Biochemist: The target is a bacterial ester cyclase, with this sequence: MTGTEVSGHDEAEALKSVVRRNTEQVQGQGDFALFEELFADDFVDHTPQPGTTPDKAGVLVLYKRLRGAFPDFRPEIHWQTVDAGIVTTFKTYHGTHLGEFLGIAATGRVIQFETVDAMRVRDGRITDHWGVANLYSVLQQLGQLPNP

The starting antibody Fv is: VH: DVQLQESGPSLVKPSQTLSLTCSVTGDLDPYFNFSWIRKFPGNRLEYMGYVFLFGITNYNPSLKSRISITRDTSKNQYYLDLNSVTTEDTATYYCANGAGEYWGQGTLVTVSA VL: DIVLTQSPATLSVTPGNSVSLSCRASQSIEKALHWYQQKSHESPRLLIKAATERDSGIPSRFSGSGSGTDFTLSINSVETEDFGMYFCQQNYNRNRTFGGGTKLEIK

The two are predicted to dock like this:
Amino acid sequence: MTGTEVSGHDEAEALKSVVRRNTEQVQGQGDFALFEELFADDFVDHTPQPGTTPDKAGVLVLYKRLRGAFPDFRPEIHWQTVDAGIVTTFKTYHGTHLGEFLGIAATGRVIQFETVDAMRVRDGRITDHWGVANLYSVLQQLGQLPNP
Amino acid sequence: DVQLQESGPSLVKPSQTLSLTCSVTGDLDPYFNFSWIRKFPGNRLEYMGYVFLFGITNYNPSLKSRISITRDTSKNQYYLDLNSVTTEDTATYYCANGAGEYWGQGTLVTVSA
Amino acid sequence: DIVLTQSPATLSVTPGNSVSLSCRASQSIEKALHWYQQKSHESPRLLIKAATERDSGIPSRFSGSGSGTDFTLSINSVETEDFGMYFCQQNYNRNRTFGGGTKLEIK
């Protein structure tokens, strides 16, 4: 637990900080000037949402959809891990459904759902994304799924 | 720009199945929730049901035993089948997206012997 | 089923005057209430979504208010093109329903 491991810990925390700034400031606060700074121009989304392109423009569309559907959108990070330059983040998204989401007109319901994403960070910029979200729970909370 | 258009018969006999098609052109969000609505004589609107993400459907309970809403994503077409019709099913039938932003022009279907 | 009751059934107004149309829900639907206009021989047109939000391209003379069970569509300075039917609709749950409508006609 000497200087070499401390240096590796500081590198891991710097990588986590890039992703945390994206989650909290870009997604949570709508700082899209910071979005342009944090995402590499050659960024690739390996799990793009349907109807978005697998690039930086596609992520921007998704982030604007989330904030439009949930004007009070708030990400809550629970934990992050780092391996080989990839930051994995487990979080809960919170919001009030006040705009269209998933083809569903606003309901006024308060919702929350879990996501896990993995983002590669290189030279202080996000270059790759993989992610999953608990969308089935969202549809249930919005009252849009039939009961068994 | 999104455009929706209903097509199908304008006259159906009692006890038959009413089958309508909604054809869609333009840039649709793949999360598009797609609906059938009808307007009765006397200006009453009834939400019949919808087909949702991945083919999940929800039907008006008063129609549940008679209605089927399906889709063909390769043709951008959505279908309504209403079984065992009676004269009380005479209405103008509309297709629309689930958020209600885009509507077809409507098609009058008369159920008569 | 969530029942939406619109009143009045018919509302006569002189162009230039303002009106309010009422929609009441049989239970709380929070803000999941939407307003449509339908003129003769036309398809319904979305006016107001989520009780208060004008849809794109809707004139500012249309406004919506309310939450829970009581909702109002207001039209400031009614114009001749505003005459027709007005419907409220809820999507609070999957069993979506319309109100019975209010006919807005020239006085």
């Amino acid at each position: 637990m000497t200087g070499t491991e401390v240096s590796g810990h500081d590198e891991a925390e710097a990588l986590k900080s890039v992703v945390r700034r994206n989650t909290e400031q870009v997604q949570g606060q709508g700082d899209f000037a910071l979005f342009e700074e944090l995402f590499a121009d050659d960024f690739v989304d390996h799990t793009p949402q349907p109807g978005t392109t697998p690039d930086k423009a596609g992520v921007l569309v998704l982030y604007k959809r989330l904030r439009g559907a949930f004007p009070d959108f708030r990400p809550e990070i629970h934990w992050q891990t780092v391996d080989a330059g990839i930051v994995t983040t487990f979080k809960t998204y919170h919001g009030t459904h006040l705009g269209e989401f998933l083809g569903i007109a606003a309901t006024g319901r308060v919702i929350q759902f879990e996501t896990v994403d993995a983002m590669r960070v290189r030279d202080g910029r996000i270059t790759d994304h993989w992610g999953v979200a608990n969308l089935y729970s969202v549809l249930q909370q919005l009252g849009q799924l039939p009961n068994p | 720009d999104v455009q929706l258009q209903e097509s199908g018969p304008s006259l159906v006999k009692p006890s038959q199945t009413l089958s309508l098609t909604c054809s869609v052109t333009g840039d649709l969000d793949p999360y598009f929730n797609f609906s059938w609505i009808r307007k009765f004589p006397g200006n009453r609107l009834e939400y019949m049901g919808y087909v949702f993400l991945f083919g999940i459907t929800n039907y008006n309970p008063s129609l549940k035993s008679r209605i089927s809403i399906t889709r063909d994503t390769s043709k951008n077409q959505y279908y309504l089948d209403l079984n065992s019709v009676t004269t009380e099913d005479t209405a103008t039938y509309y297709c629309a997206n689930g958020a209600g932003e885009y509507w077809g022009q409507g098609t009058l279907v008369t159920v008569s012997a | 089923d969530i029942v939406l009751t619109q009143s009045p059934a018919t509302l006569s107004v002189t162009p230039g005057n303002s009106v309010s149309l009422s929609c009441r829900a049989s239970q709380s639907i929070e803000k999941a209430l939407h307003w449509y206009q339908q003129k003769s021989h036309e398809s319904p047109r979305l006016l107001i979504k989520a009780a208060t939000e004008r849809d794109s391209g809707i004139p500012s003379r249309f406004s919506g208010s309310g939450s829970g069970t009581d909702f109002t569509l207001s039209i400031n300075s009614v114009e001749t093109e505003d005459f027709g039917m007005y419907f409220c609709q809820q999507n609070y749950n999957r069993n979506r329903t319309f109100g019975g409508g209010t006919k807005l006609e020239i006085k």

Structural biologist: All structures here are computer models, and the effects on binding are predicted from them, not measured.

Biochemist: Numbering sequentially along each chain, what does light-chain p.Asn91Trp do?

Structural biologist: This CDR-L3 asparagine hydrogen-bonds to the target's Ala105 backbone and, through its own backbone, to Gln144. The change underperforms in silico, so the starting design remains the incumbent. No reliable pose emerges; tryptophan may be too bulky for this polar contact.

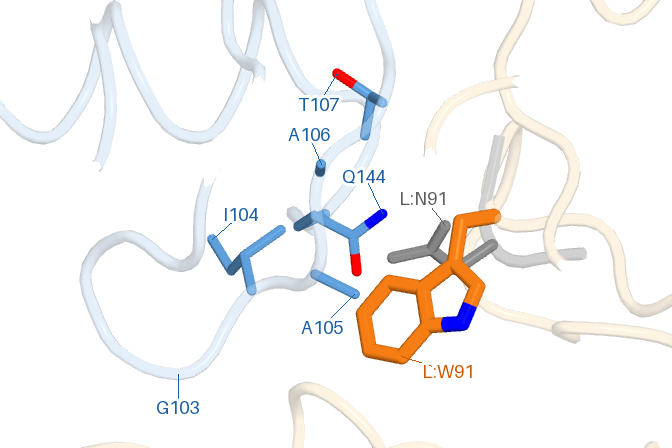
Light-chain p.Asn91Trp near target Ala105 and Gln144, with the old side chain gray, the new one orange and target residues blue. These views use one predicted model apiece and draw its polar contacts as dashes; the discussion ignores those that don't recur across predictions.

Biochemist: What about light-chain p.His34Phe?

Structural biologist: His34, in CDR-L1, only grazes target Ala105 and Ala106. The predicted loss is large, and the change is dropped. The complex cannot be modelled confidently, and such faint contacts do not explain why.

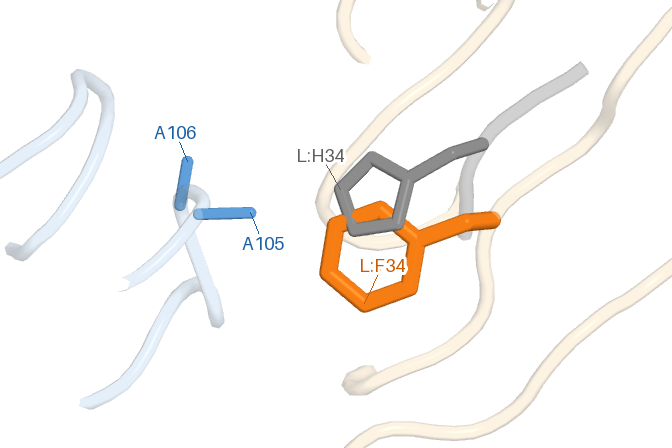
Light-chain p.His34Phe beside target Ala105 and Ala106.

Biochemist: And light-chain p.Arg94Trp?

Structural biologist: Arg94, in CDR-L3, forms a backbone-to-backbone hydrogen bond with target Gly143 and rests against Gln144 and Pro146. Tryptophan outperforms it in silico and joins the incumbent. It keeps those contacts and adds target Leu145, probably because a broad ring covers this partly nonpolar loop well. Heavy-chain Asn33, Phe52 and Asn58 also gain contacts.

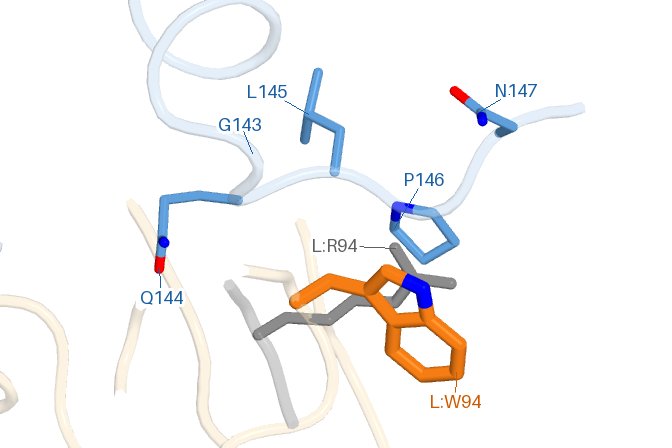
Light-chain p.Arg94Trp along target Gly143 to Asn147.

Biochemist: How does heavy-chain p.Tyr50Glu + heavy-chain p.Asn97Arg + light-chain p.Ala50Glu fare?

Structural biologist: Heavy-chain Tyr50 and Asn97 just brush target Gln144 and Glu100, respectively, while light-chain Ala50 sits against target Ala106. This step ranks far lower and is discarded. There is no dependable pose. Burying new charges could be costly, but no single change can be blamed.

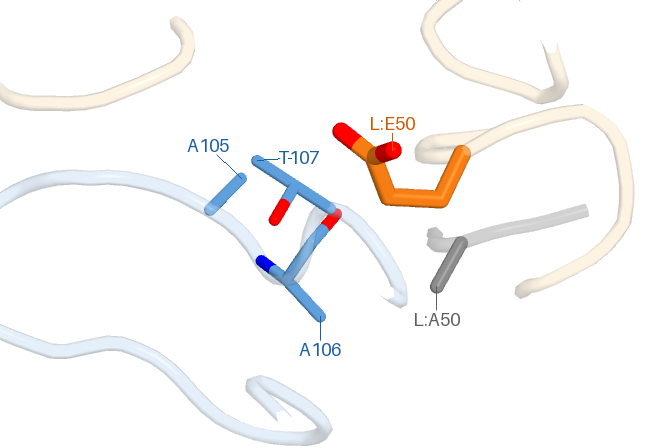
Light-chain p.Ala50Glu near target Ala105, Ala106 and Thr107.

Biochemist: What happens with heavy-chain p.Phe52Ser?

Structural biologist: This CDR-H2 ring lies against target Ile104 and Gln144. Serine is expected to reduce affinity sharply, so phenylalanine stays. The model finds no convincing arrangement; a small polar side chain presumably cannot replace the hydrophobic packing.

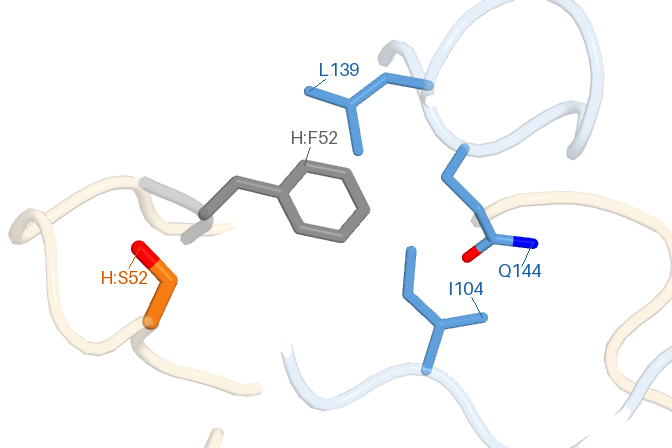
Heavy-chain p.Phe52Ser with target Ile104, Leu139 and Gln144.

Biochemist: And heavy-chain p.Tyr31Trp + heavy-chain p.Ile56Asp + light-chain p.Asn91Pro?

Structural biologist: Tyr31, in CDR-H1, hydrogen-bonds to target Gln49 and contacts Pro50 and Leu102. Ile56 meets target Leu145, and Asn91 has its two hydrogen bonds. Together the changes underperform badly in silico, and the incumbent stands. The pose is uncertain. Aspartate may suit a leucine neighbor poorly, and proline cannot donate hydrogen bonds, but this step cannot separate the effects.

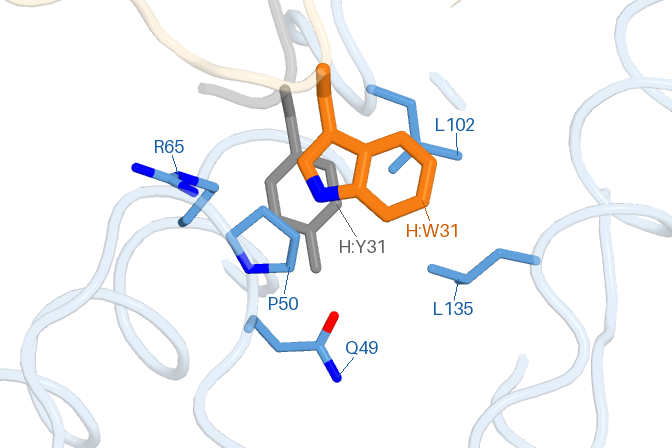
Heavy-chain p.Tyr31Trp among target Gln49, Pro50, Arg65, Leu102 and Leu135.

Biochemist: What of light-chain p.Tyr92His + p.Arg96Tyr?

Structural biologist: Both are in CDR-L3. Tyr92 leans on target Arg109 and hydrogen-bonds to it through its backbone; Arg96 hydrogen-bonds to target Gln144. The pair brings a predicted gain and is carried forward. His92 adds a hydrogen bond to Arg109, while Tyr96 keeps the Gln144 bond and adds packing. Light-chain Glu30 also forms a salt bridge with Arg109, though heavy-chain Phe52 and light-chain His34 lose some packing. Rings with polar groups seem to suit these partners, but either change could be responsible.

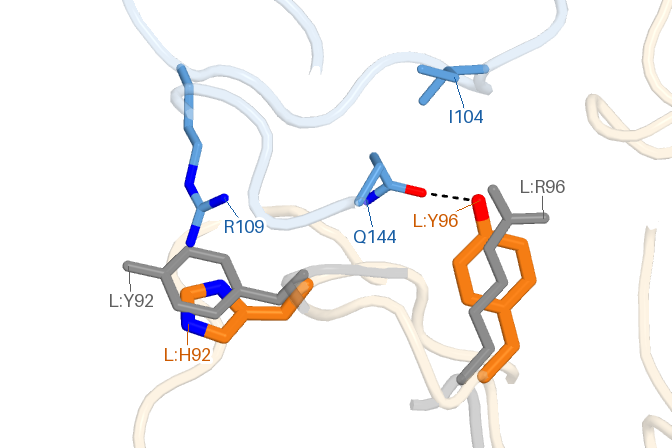
Light-chain p.Tyr92His + p.Arg96Tyr with target Ile104, Arg109 and Gln144.

Biochemist: How about heavy-chain p.Asp29Asn + light-chain p.Tyr96Lys?

Structural biologist: Asp29, in CDR-H1, makes a salt bridge with target Arg65, although the like-charged Glu100 is nearby. Tyr96 holds target Gln144. The result ranks much lower, and neither change is kept. Both new residues scarcely reach their partners. Losing the charge pair, the ring or both probably accounts for it.

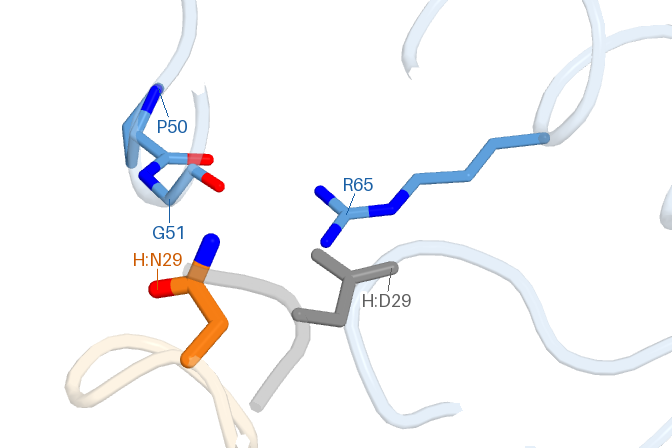
Heavy-chain p.Asp29Asn near target Pro50, Gly51 and Arg65.

Biochemist: And heavy-chain p.Tyr31Trp + p.Leu53His + p.Asn58Val?

Structural biologist: Tyr31 contacts target Gln49, Pro50, Leu102 and Gly103. In CDR-H2, Leu53 touches target Leu102 and Leu139, while Asn58 hydrogen-bonds to the target's Gln144 backbone and meets Pro146. The combination is expected to enhance affinity and becomes the incumbent.

Trp31 gives up tyrosine's hydrogen bonds and lies against target Arg65, Phe101 and Leu102. His53 keeps only Leu102, and Val58 only Pro146. Heavy-chain Phe52 and Phe54 gain packing on target Ile104 and Leu139, respectively. Better nonpolar fit may outweigh the lost bonds. Trp31 also appeared in the sixth step, so its value cannot be judged apart from its companions.

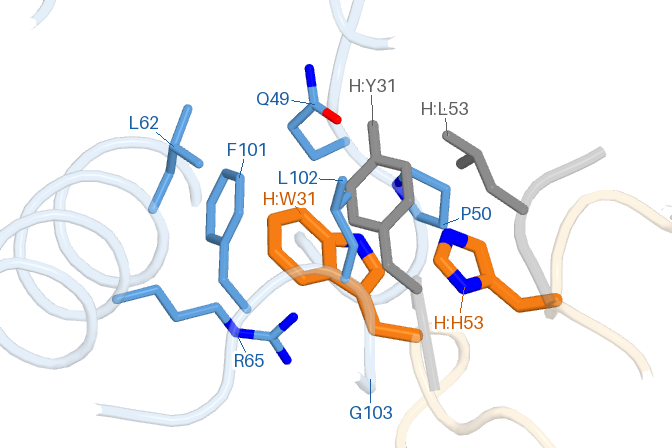
Heavy-chain p.Tyr31Trp + p.Leu53His with target Gln49, Pro50, Arg65, Phe101 and Leu102.

Biochemist: What does heavy-chain p.Asn33Arg + light-chain p.Asn93Ser give?

Structural biologist: Asn33, in CDR-H1, hydrogen-bonds to the backbone of target Leu102 and Gly103; Asn93, in CDR-L3, skims target Gly143 and Gln144. It gives a predicted loss and is set aside. Arg33 keeps the Gly103 bond and reaches target Ile104 and Gln144, but loses the Leu102 bond. Heavy-chain His53 shifts from target Leu102 to Pro50, and Ser93 stays marginal. The long arginine may disturb the fit around Leu102.

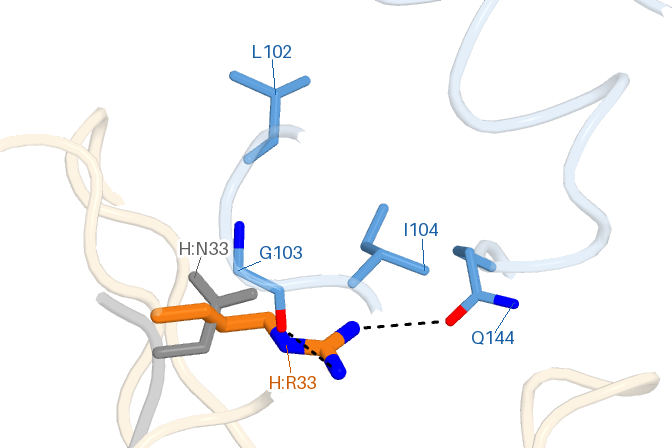
Heavy-chain p.Asn33Arg with target Leu102, Gly103, Ile104 and Gln144.

Biochemist: And heavy-chain p.Pro30Leu + p.Phe32Ser?

Structural biologist: In CDR-H1, Pro30 nestles against target Pro50 and Gly51, and Phe32 has a glancing contact with Glu100. The incumbent holds, as this pair ranks lower. Leu30 retains only Gly51, Ser32 makes no lasting contact, and heavy-chain Ala99 leaves target Ala105. The original residues may help shape the binder's loop.

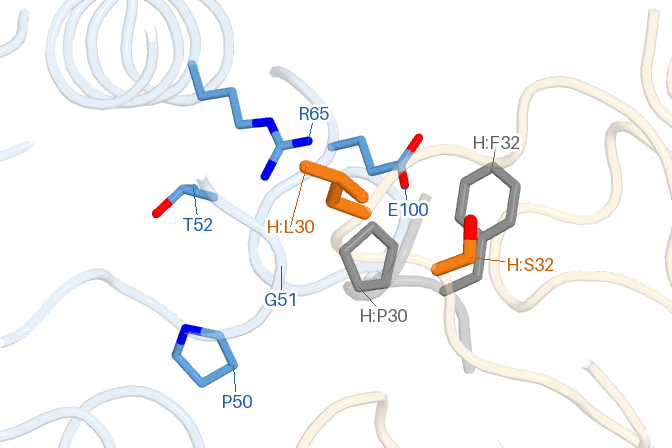
Heavy-chain p.Pro30Leu + p.Phe32Ser near target Pro50, Gly51, Arg65 and Glu100.

Biochemist: What about light-chain p.Asn93Ser alone?

Structural biologist: Asn93 lies at the fringe of target Gly143 and Gln144. The variant ranks about level with the incumbent and is not adopted. Serine just grazes Gly143, and heavy-chain Ala99 loses its packing on target Glu100. This points to heavy-chain Arg33 as the likely cause of the tenth step's predicted loss.

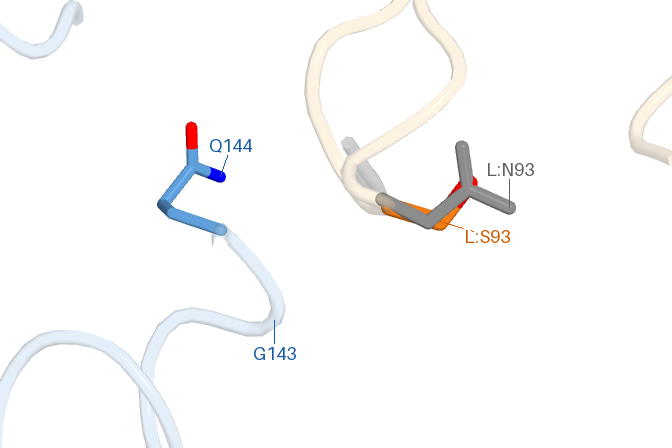
Light-chain p.Asn93Ser beside target Gly143 and Gln144.

Biochemist: How does heavy-chain p.Pro30Phe + light-chain p.Glu30His + light-chain p.Ala50Tyr do?

Structural biologist: Pro30 sits on target Pro50 and Gly51, and Ala50 on target Ala106. Glu30 now only brushes target Thr107 to Arg109. The trio underperforms heavily in silico and is dropped. Phe30 adds target Thr52 and Arg65, His30 meets Gly108, and Tyr50 adds Leu98 and Gly108. However, heavy-chain Ala99 loses its packing on target Glu100 and Ala105, and light-chain Ala32 loses its backbone bond to Thr107. The added bulk may prop the binder away from that stretch.

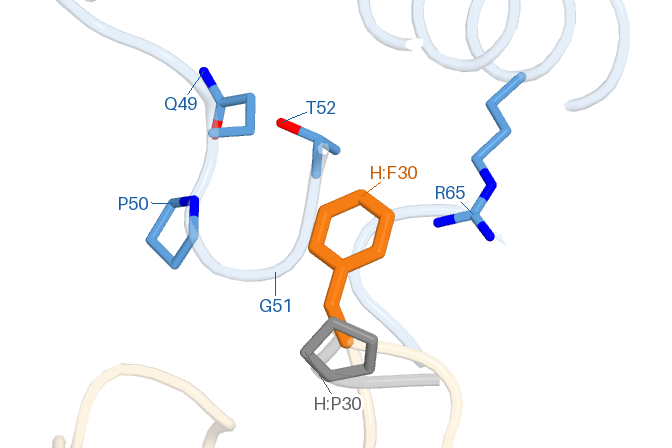
Heavy-chain p.Pro30Phe with target Gln49 to Thr52 and Arg65.

Biochemist: And light-chain p.Glu30Tyr + p.Asn93Gln + p.Trp94Tyr?

Structural biologist: Glu30 and Asn93 touch the target only lightly, whereas Trp94 spans target Gly143 to Pro146. These changes are expected to reduce affinity and are not kept. Tyr30 meets target Gly108, Gln93 remains peripheral, and Tyr94 keeps the backbone bond but loses packing on Gln144. The smaller ring may matter, though it is not tested alone.

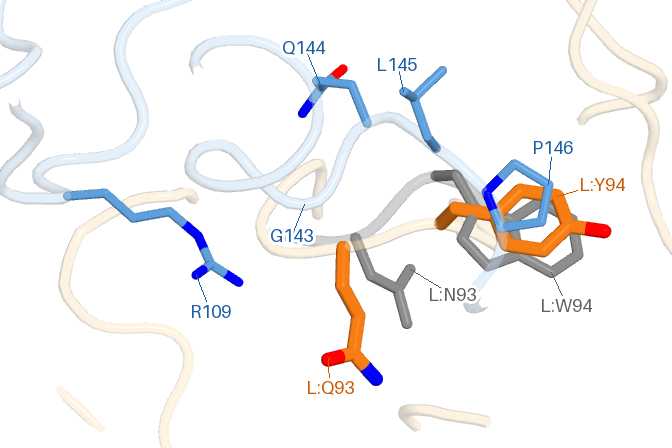
Light-chain p.Trp94Tyr + p.Asn93Gln with target Arg109 and Gly143 to Pro146.

Biochemist: Which design comes out best overall?

Structural biologist: The incumbent from the ninth step ranks far higher than the start, with a confidently predicted interface. It carries heavy-chain p.Tyr31Trp + p.Leu53His + p.Asn58Val and light-chain p.Tyr92His + p.Arg94Trp + p.Arg96Tyr.

Its sequence is: VH: DVQLQESGPSLVKPSQTLSLTCSVTGDLDPWFNFSWIRKFPGNRLEYMGYVFHFGITVYNPSLKSRISITRDTSKNQYYLDLNSVTTEDTATYYCANGAGEYWGQGTLVTVSA VL: DIVLTQSPATLSVTPGNSVSLSCRASQSIEKALHWYQQKSHESPRLLIKAATERDSGIPSRFSGSGSGTDFTLSINSVETEDFGMYFCQQNHNWNYTFGGGTKLEIK

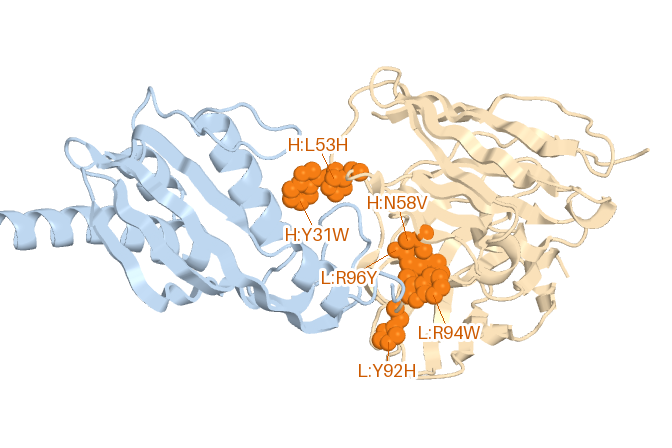
The whole final complex, with the target pale blue, the binder pale orange and side chains that differ from the start as orange spheres.

Biochemist: So what does this target want from a binder?

Structural biologist: The predictions favor aromatic cover for its nonpolar patches. The clearest cases, each tested alone, are light-chain Trp94 over target Gln144 to Pro146 and heavy-chain Phe52 against target Ile104. With support only from combinations, they favor heavy-chain Trp31 by target Phe101 and Leu102, and hydrogen-bonding rings at light-chain 92 and 96 for target Arg109 and Gln144.

They also favor compact residues along the target's Glu100 to Thr107 stretch: asparagines at heavy-chain 33 and light-chain 91 for its backbone, and probably alanine at light-chain 50. Light-chain His34 appears worth keeping, as do, less certainly, heavy-chain Pro30 and the acidic Asp29 facing target Arg65. Light-chain 93 tolerates serine. The predictions argue against stripping out well-packed rings, or putting bulk or charge where small residues already fit, even when that adds contacts.